The target is bis(5'-adenosyl)-triphosphatase from asterids.

Target sequence: MEATSYMFGPYKIDKKEVFYSTDFSYALVNLRPLLPVHVLVCPRREVQRFAELTTDETSDLWITAQKVGKQLESYHKASSLTFTIQDGPQAGQTVPHVHIHIIPRKSGDFEKNDEIYDALDVKEKEMKQSLDLDKERKDRSIEEMAEEADEYRKLF

Starting minibinder: SEIEKEIKLAYSQFALMMEDFLTVMQHYLDQGDEEKYKKLKELGLKYVDKFFKLAKKYLKSGDAEKFKEKTQKLFSEFAKEMQEILNQ

Backbone model:
Amino acid sequence: MEATSYMFGPYKIDKKEVFYSTDFSYALVNLRPLLPVHVLVCPRREVQRFAELTTDETSDLWITAQKVGKQLESYHKASSLTFTIQDGPQAGQTVPHVHIHIIPRKSGDFEKNDEIYDALDVKEKEMKQSLDLDKERKDRSIEEMAEEADEYRKLF
Amino acid sequence: SEIEKEIKLAYSQFALMMEDFLTVMQHYLDQGDEEKYKKLKELGLKYVDKFFKLAKKYLKSGDAEKFKEKTQKLFSEFAKEMQEILNQ
Repeated sequence: MEATSYMFGPYKIDKKEVFYSTDFSYALVNLRPLLPVHVLVCPRREVQRFAELTTDETSDLWITAQKVGKQLESYHKASSLTFTIQDGPQAGQTVPHVHIHIIPRKSGDFEKNDEIYDALDVKEKEMKQSLDLDKERKDRSIEEMAEEADEYRKLF
Repeated sequence: SEIEKEIKLAYSQFALMMEDFLTVMQHYLDQGDEEKYKKLKELGLKYVDKFFKLAKKYLKSGDAEKFKEKTQKLFSEFAKEMQEILNQ
């Protein structure tokens, strides 16, 4: 019963998107990453703020993030990782559920964009396109995320 | 430059917010709640426009500290308006 349902705030997550879990935490692929290769690690309990986690939840969450990050860094041949939490509305939290963003990083992520004006126009266009979920991107729904999660499950 | 560094950091933060926001939008699209999907899409487009206008303005002026202050407020407003839509 407890292993059949994962929540992200009030939103049910399809278990096909989850590629690793513990008694306290789970890891899932991102629907449409705007940053290169991006996954989430969440506590199973719906907890809004980081300070509200129990000691066991906090420990498990970060140990899970550590394991997931290590495997994804190797899998994607990255050389660094970003781990970040947006804790609270002023920090940009939009879903009221603690989650760690994990982003493998390589050299060259931003090095080609010496002219930031041109990069801003490109980034703006990309974001506007991503908001059009009901257009060309319907074929990249649950099935695409499930395939990515299947690849990651093999690493654990 | 310092302003370029701050814009890159703010972009990364905004991108994280947008990825979570897209997950929420997908939920309402999948549920057939066309009204909430449409409101969320319009909100997302509004804040994409605001963020990049802000970034371009401050890239010109070079005032990194004021840019940081303005983006913090912008992100808070985005999150608040999103919750207002979701609570309908």

Every structure and binding outcome here is a computational prediction; none comes from an assay.

## Positions 56 and 82

Binder K56 touches target L120 and pairs with D121 and E124, while binder M82 rests on target T94. How would binding shift with K to R at position 56 and M to S at position 82?

It would probably strengthen. R56 keeps both salt bridges, and S82 adds a hydrogen bond to the backbone of target T94. Either mutation could be responsible, and both carry forward as the current lead.

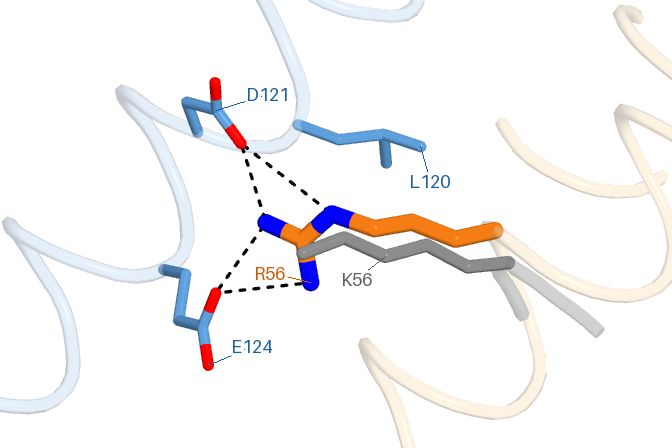
K to R at position 56 beside target L120, D121 and E124, with the old side chain gray, the new one orange and target residues blue. The close-ups each come from a single predicted structure, whose polar contacts are dashed; a bond that most other predictions lack is treated as absent in the text.

## Positions 8 and 15

Binder K8 meets target F110, and binder A15 meets target L34 and L35. Would K to W at position 8 and A to F at position 15 help or hurt?

Hurt badly, the prediction says. W8 moves to target I116, A119, L120 and K123, but binder E19 loses its hydrogen bond to target L35's backbone. The added bulk may disturb that polar anchor.

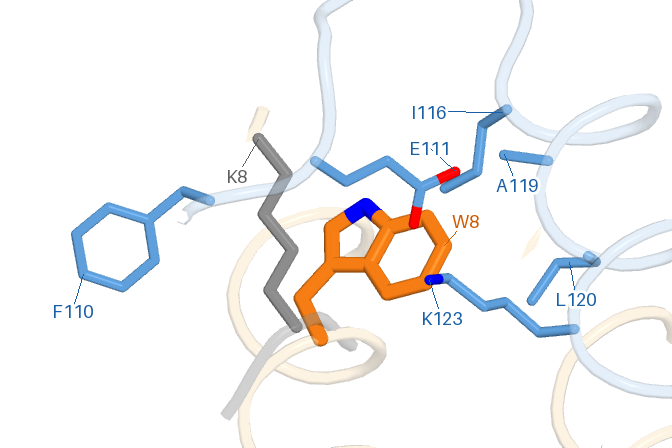
K to W at position 8, near target F110, I116 and L120.

## Positions 23 and 29

Binder T23 touches target F8 and Y11; binder L29 lies against target L133 and D134. Does T to F at position 23, with L to K at position 29, leave binding unchanged?

No, predicted binding falls. F23 reaches target I13 and K29 pairs with target D134, yet binder M17 leaves target T94. Local gains may come at the expense of fit elsewhere.

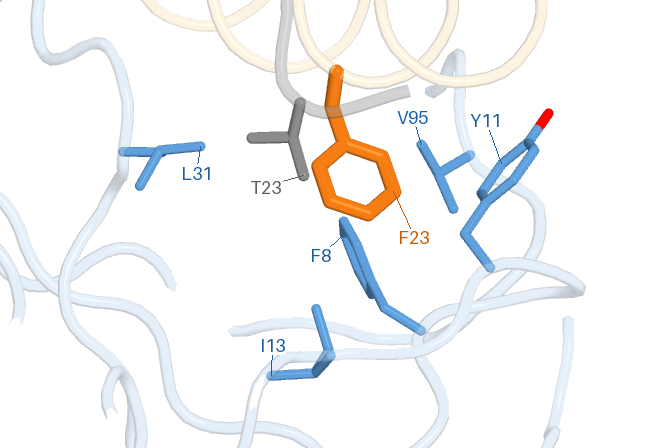
T to F at position 23, near target F8, Y11 and I13.

## Positions 12 and 80

Binder S12 and K80 only graze target L35 and P89, respectively. What happens to engagement with S to A at position 12 and K to F at position 80?

Probably nothing much, so the current lead stays. A12 remains marginal, and F80 settles against target P89, apparently too peripheral a contact to matter.

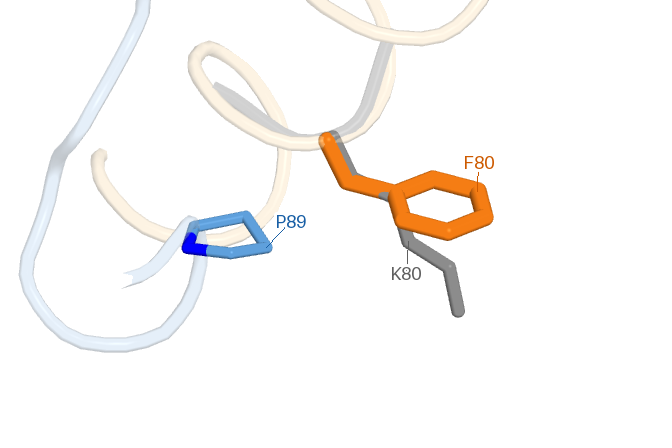
K to F at position 80, beside target P89.

## Positions 12 and 56

Binder S12 skims target L35, and binder R56 pairs with target D121 and E124. What should we expect from S to L at position 12 and R to Y at position 56?

Probably diminished binding. The binder sits differently, with L12 lacking a steady partner and Y56 against target L34, L35 and A119. Losing the positive charge may release the original arrangement.

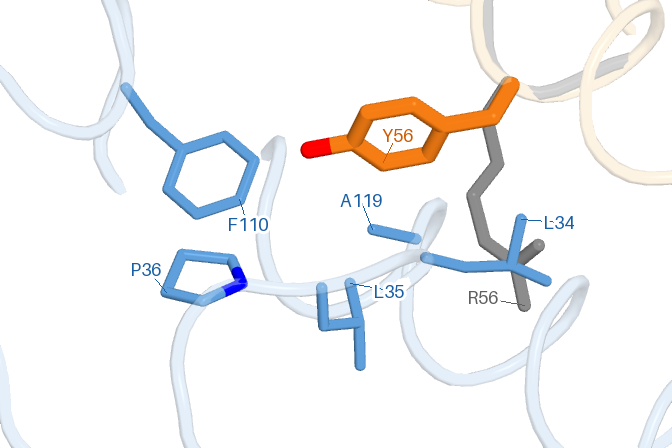
R to Y at position 56 near target L34, L35 and A119, with the old binder overlaid on the new pose.

## Positions 14 and 52

Binder F14 touches target M127, which binder F52 covers along with target L120, K123 and E124. How would binding respond to F to M at position 14 and F to L at position 52?

It would likely weaken. M14 hardly reaches target M127, and L52 keeps only L120 and E124. Broad rings seem to cover this helix better.

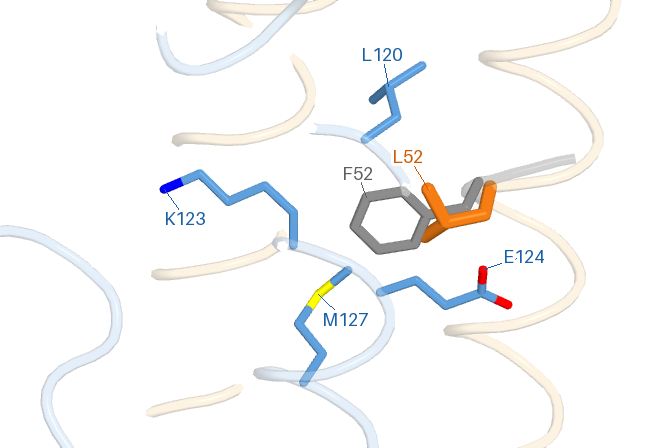
F to L at position 52, facing target L120, K123, E124 and M127.

## Positions 22 and 79

Binder L22 contacts target R32, S130 and L131; binder A79 contacts target P89 and G92 through T94. Would L to Y at position 22 and A to F at position 79 help or hurt?

Probably hurt. Y22 gains a hydrogen bond to target M127's backbone, but F79 loses target G92 and T94. That loop may favor a small neighbor.

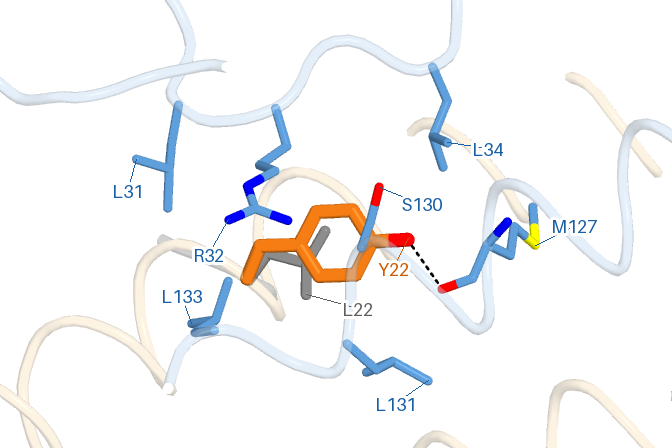
L to Y at position 22, among target R32, L34, M127 and L131.

## Positions 23 and 48

Binder T23 sits by target F8 and Y11, and binder V48 by target M127 and K128. Does binding hold steady with T to L at position 23 and V to I at position 48?

Yes, as modelled, and neither is kept. L23 has the same partners. I48 gains target L131 while binder M18 and F21 lose it, perhaps an even trade.

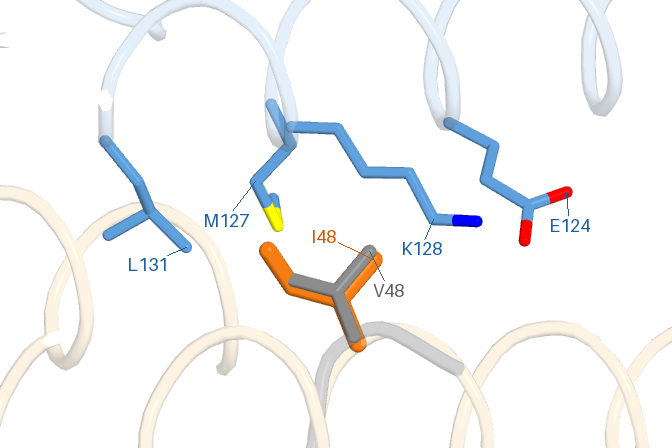
V to I at position 48, near target M127, K128 and L131.

## Positions 20 and 49

Binder D20 hydrogen-bonds to target H99 and H101. Binder D49 pairs with target K128 but lies near the similarly charged E124. What follows for engagement from D to N at position 20 and D to R at position 49?

Probably weaker engagement. N20 loses the bond to target H101, and R49 forms no salt bridge. Relieving one repulsion apparently fails to repay those losses.

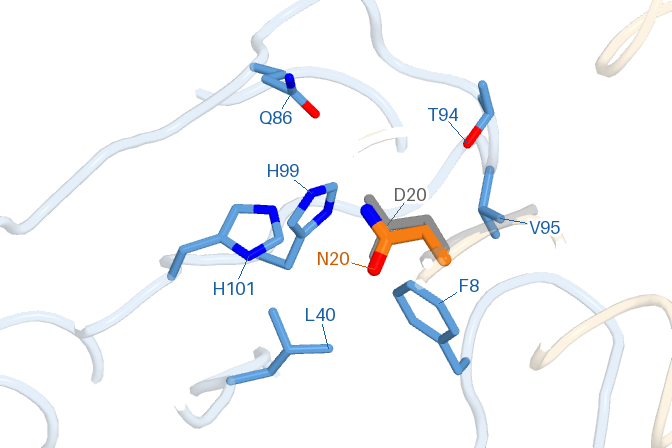
D to N at position 20, near target F8, H99 and H101.

## Positions 11 and 29

Binder Y11 lies on target K123 and M127, and binder L29 on target L133 and D134. What is the expected outcome of Y to F at position 11 and L to Y at position 29?

Probably unchanged binding, leaving the current lead in place. F11 keeps both contacts, suggesting the hydroxyl is dispensable. Y29 hydrogen-bonds to target D134 and K138, but binder Y37 loses its bonds to D134.

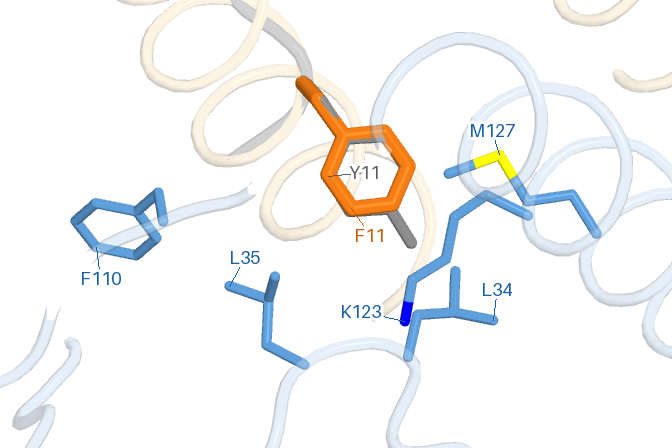
Y to F at position 11, beside target K123 and M127.

## Positions 44 and 55

Binder G44 just brushes target L131, and binder A55 touches target L120. How would binding shift with G to F at position 44 and A to I at position 55?

It would likely weaken sharply. I55 keeps target L120, and F44 meets target M127 and L131. However, binder M18 and F21 lose L131, and binder E19 loses its bond to target N30. Crowding is a plausible cause.

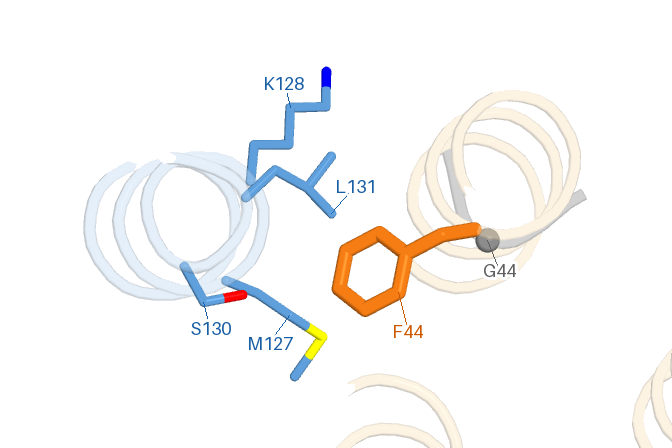
G to F at position 44, near target M127 and L131.

## Positions 8 and 76

Binder K8 rests on target F110, and binder S76 hydrogen-bonds to target Q90. Would K to V at position 8 and S to L at position 76 help or hurt?

Hurt, by prediction. V8 leaves target F110 and scarcely reaches I116. L76 touches target P89 and Q90 but cannot replace the hydroxyl's bond, which may explain part of the loss.

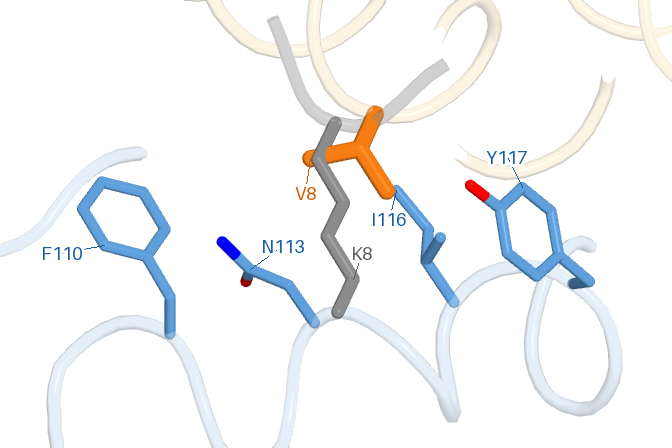
K to V at position 8, near target F110 and I116.

## Positions 16 and 37

Binder L16 contacts target L35, H38, H101 and I103; binder Y37 hydrogen-bonds to target L133 and D134. Does L to A at position 16, with Y to I at position 37, leave binding unchanged?

No, predicted binding rises, and this candidate becomes the current lead. A16 keeps only target H101, and I37 has no lasting contact. Binder Q26 and D30 now reach target K138, but the contacts do not clearly explain the gain.

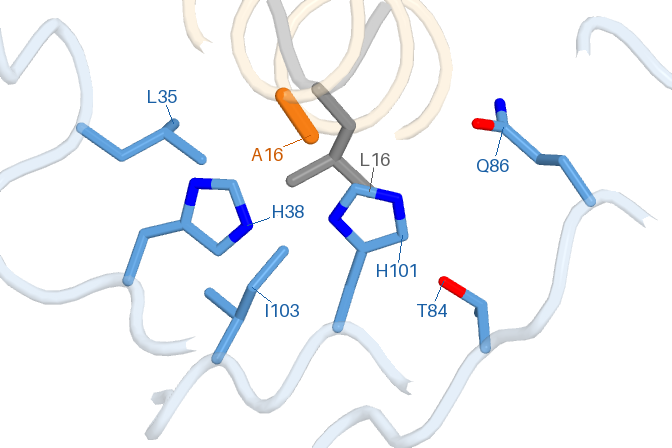
L to A at position 16, facing target L35, H38, H101 and I103.

## Positions 11 and 17

Binder Y11 now spans target F110, K123 and M127, while binder M17 touches target G92. How does engagement fare with Y to Q at position 11 and M to S at position 17?

It is probably much weaker. Q11 retains only target K123, and S17 trades target G92 for a hydrogen bond to Q86. Lost nonpolar coverage is the likely cost, consistent with F being tolerated at position 11.

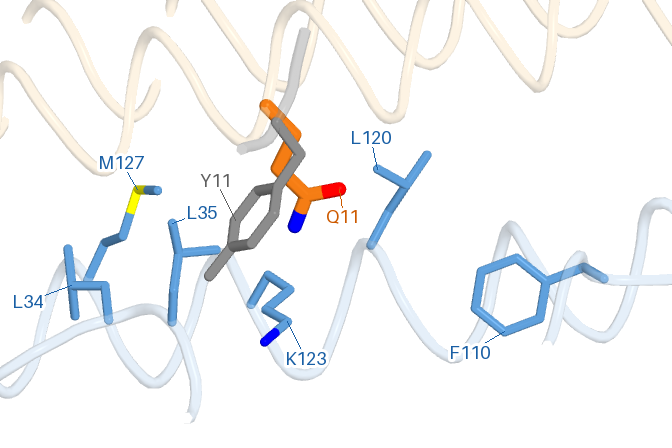
Y to Q at position 11, near target F110, K123 and M127.

## Positions 26 and 30

Binder Q26 hydrogen-bonds to target R32, and binder D30 pairs with target K138. What should we expect from Q to E at position 26 and D to R at position 30?

Probably diminished binding. E26 loses the bond to target R32. R30 pairs with target E17 but brings positive charge beside K138, plausibly a poor exchange.

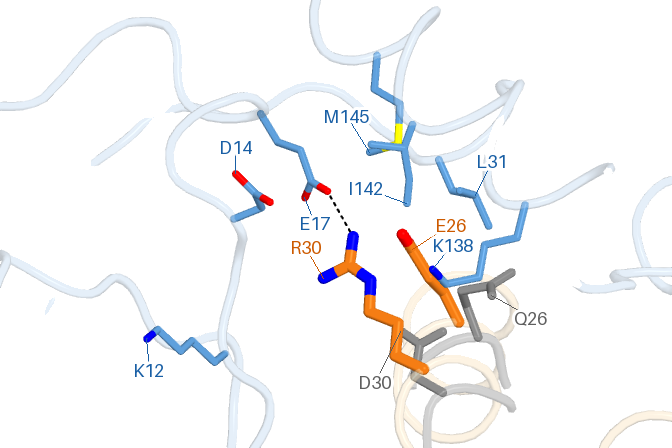
Q to E at position 26 and D to R at position 30, near target E17, L31 and K138.

## Positions 15 and 16

Binder A15 touches target L35, and binder A16 touches target H101. How would binding shift with A to L at position 15 and A to V at position 16?

It would likely weaken. V16 keeps its partner and L15 adds target L34 and M127, but binder E19 loses target N30 and P33. As with F at position 15, extra bulk seems to unsettle that glutamate.

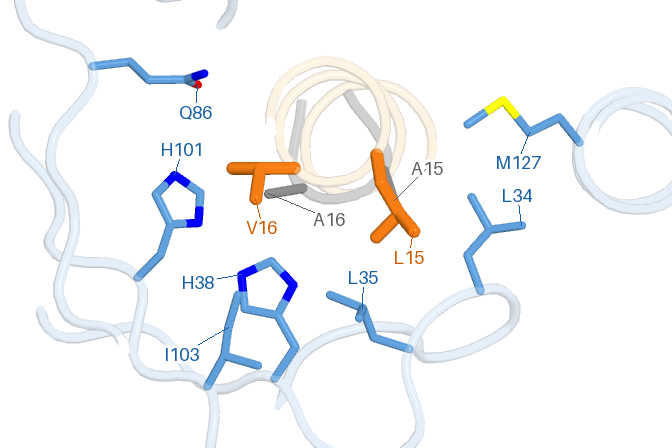
A to L at position 15 and A to V at position 16, near target L34, L35 and H101.

## Positions 16 and 76

Binder A16 rests on target H101, and binder S76 bonds to target Q90. Would A to S at position 16 and S to D at position 76 help or hurt?

Probably hurt, and severely. Both new residues make only glancing contacts, and the bond to target Q90 disappears. Polar groups left without partners may be costly.

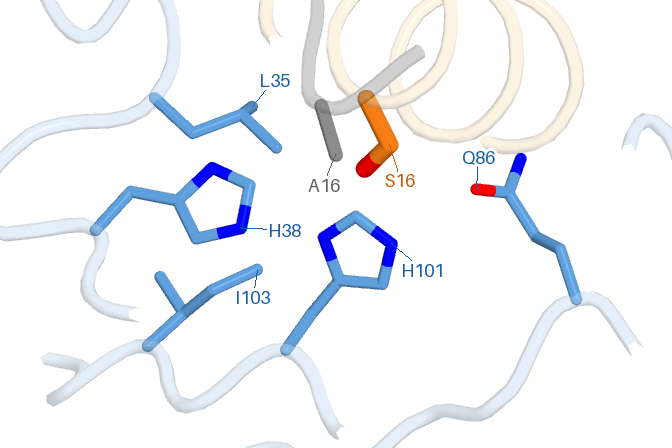
A to S at position 16, near target L35, H38, Q86 and H101.

## What the target wants

The best design by prediction carries A16, I37, R56 and S82: SEIEKEIKLAYSQFAAMMEDFLTVMQHYLDQGDEEKIKKLKELGLKYVDKFFKLARKYLKSGDAEKFKEKTQKLFSEFAKESQEILNQ

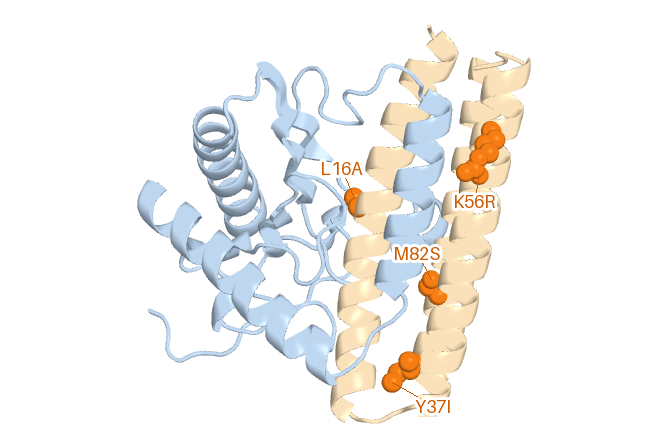
The final complex, with the target pale blue, the binder pale orange and mutated side chains as orange spheres.

The predictions favor nonpolar coverage of the target helix from L120 to L131, with binder rings at positions 11, 14 and 52, supported by F21, L45 and V48. They favor polar anchors too: binder E19 at target N30, H38 and the L34–L35 backbone, D20 at target H99, and S76 at target Q90. Charges should complement, with binder R56 facing target D121 and E124, D49 facing target K128, and D30 facing target K138.

Small side chains appear best at binder positions 15, 16, 44, 55 and 79, with alanine preferred at 16. Avoid crowding these sites, removing the rings or reversing paired charges. Because every candidate pairs two mutations, these preferences remain inferences.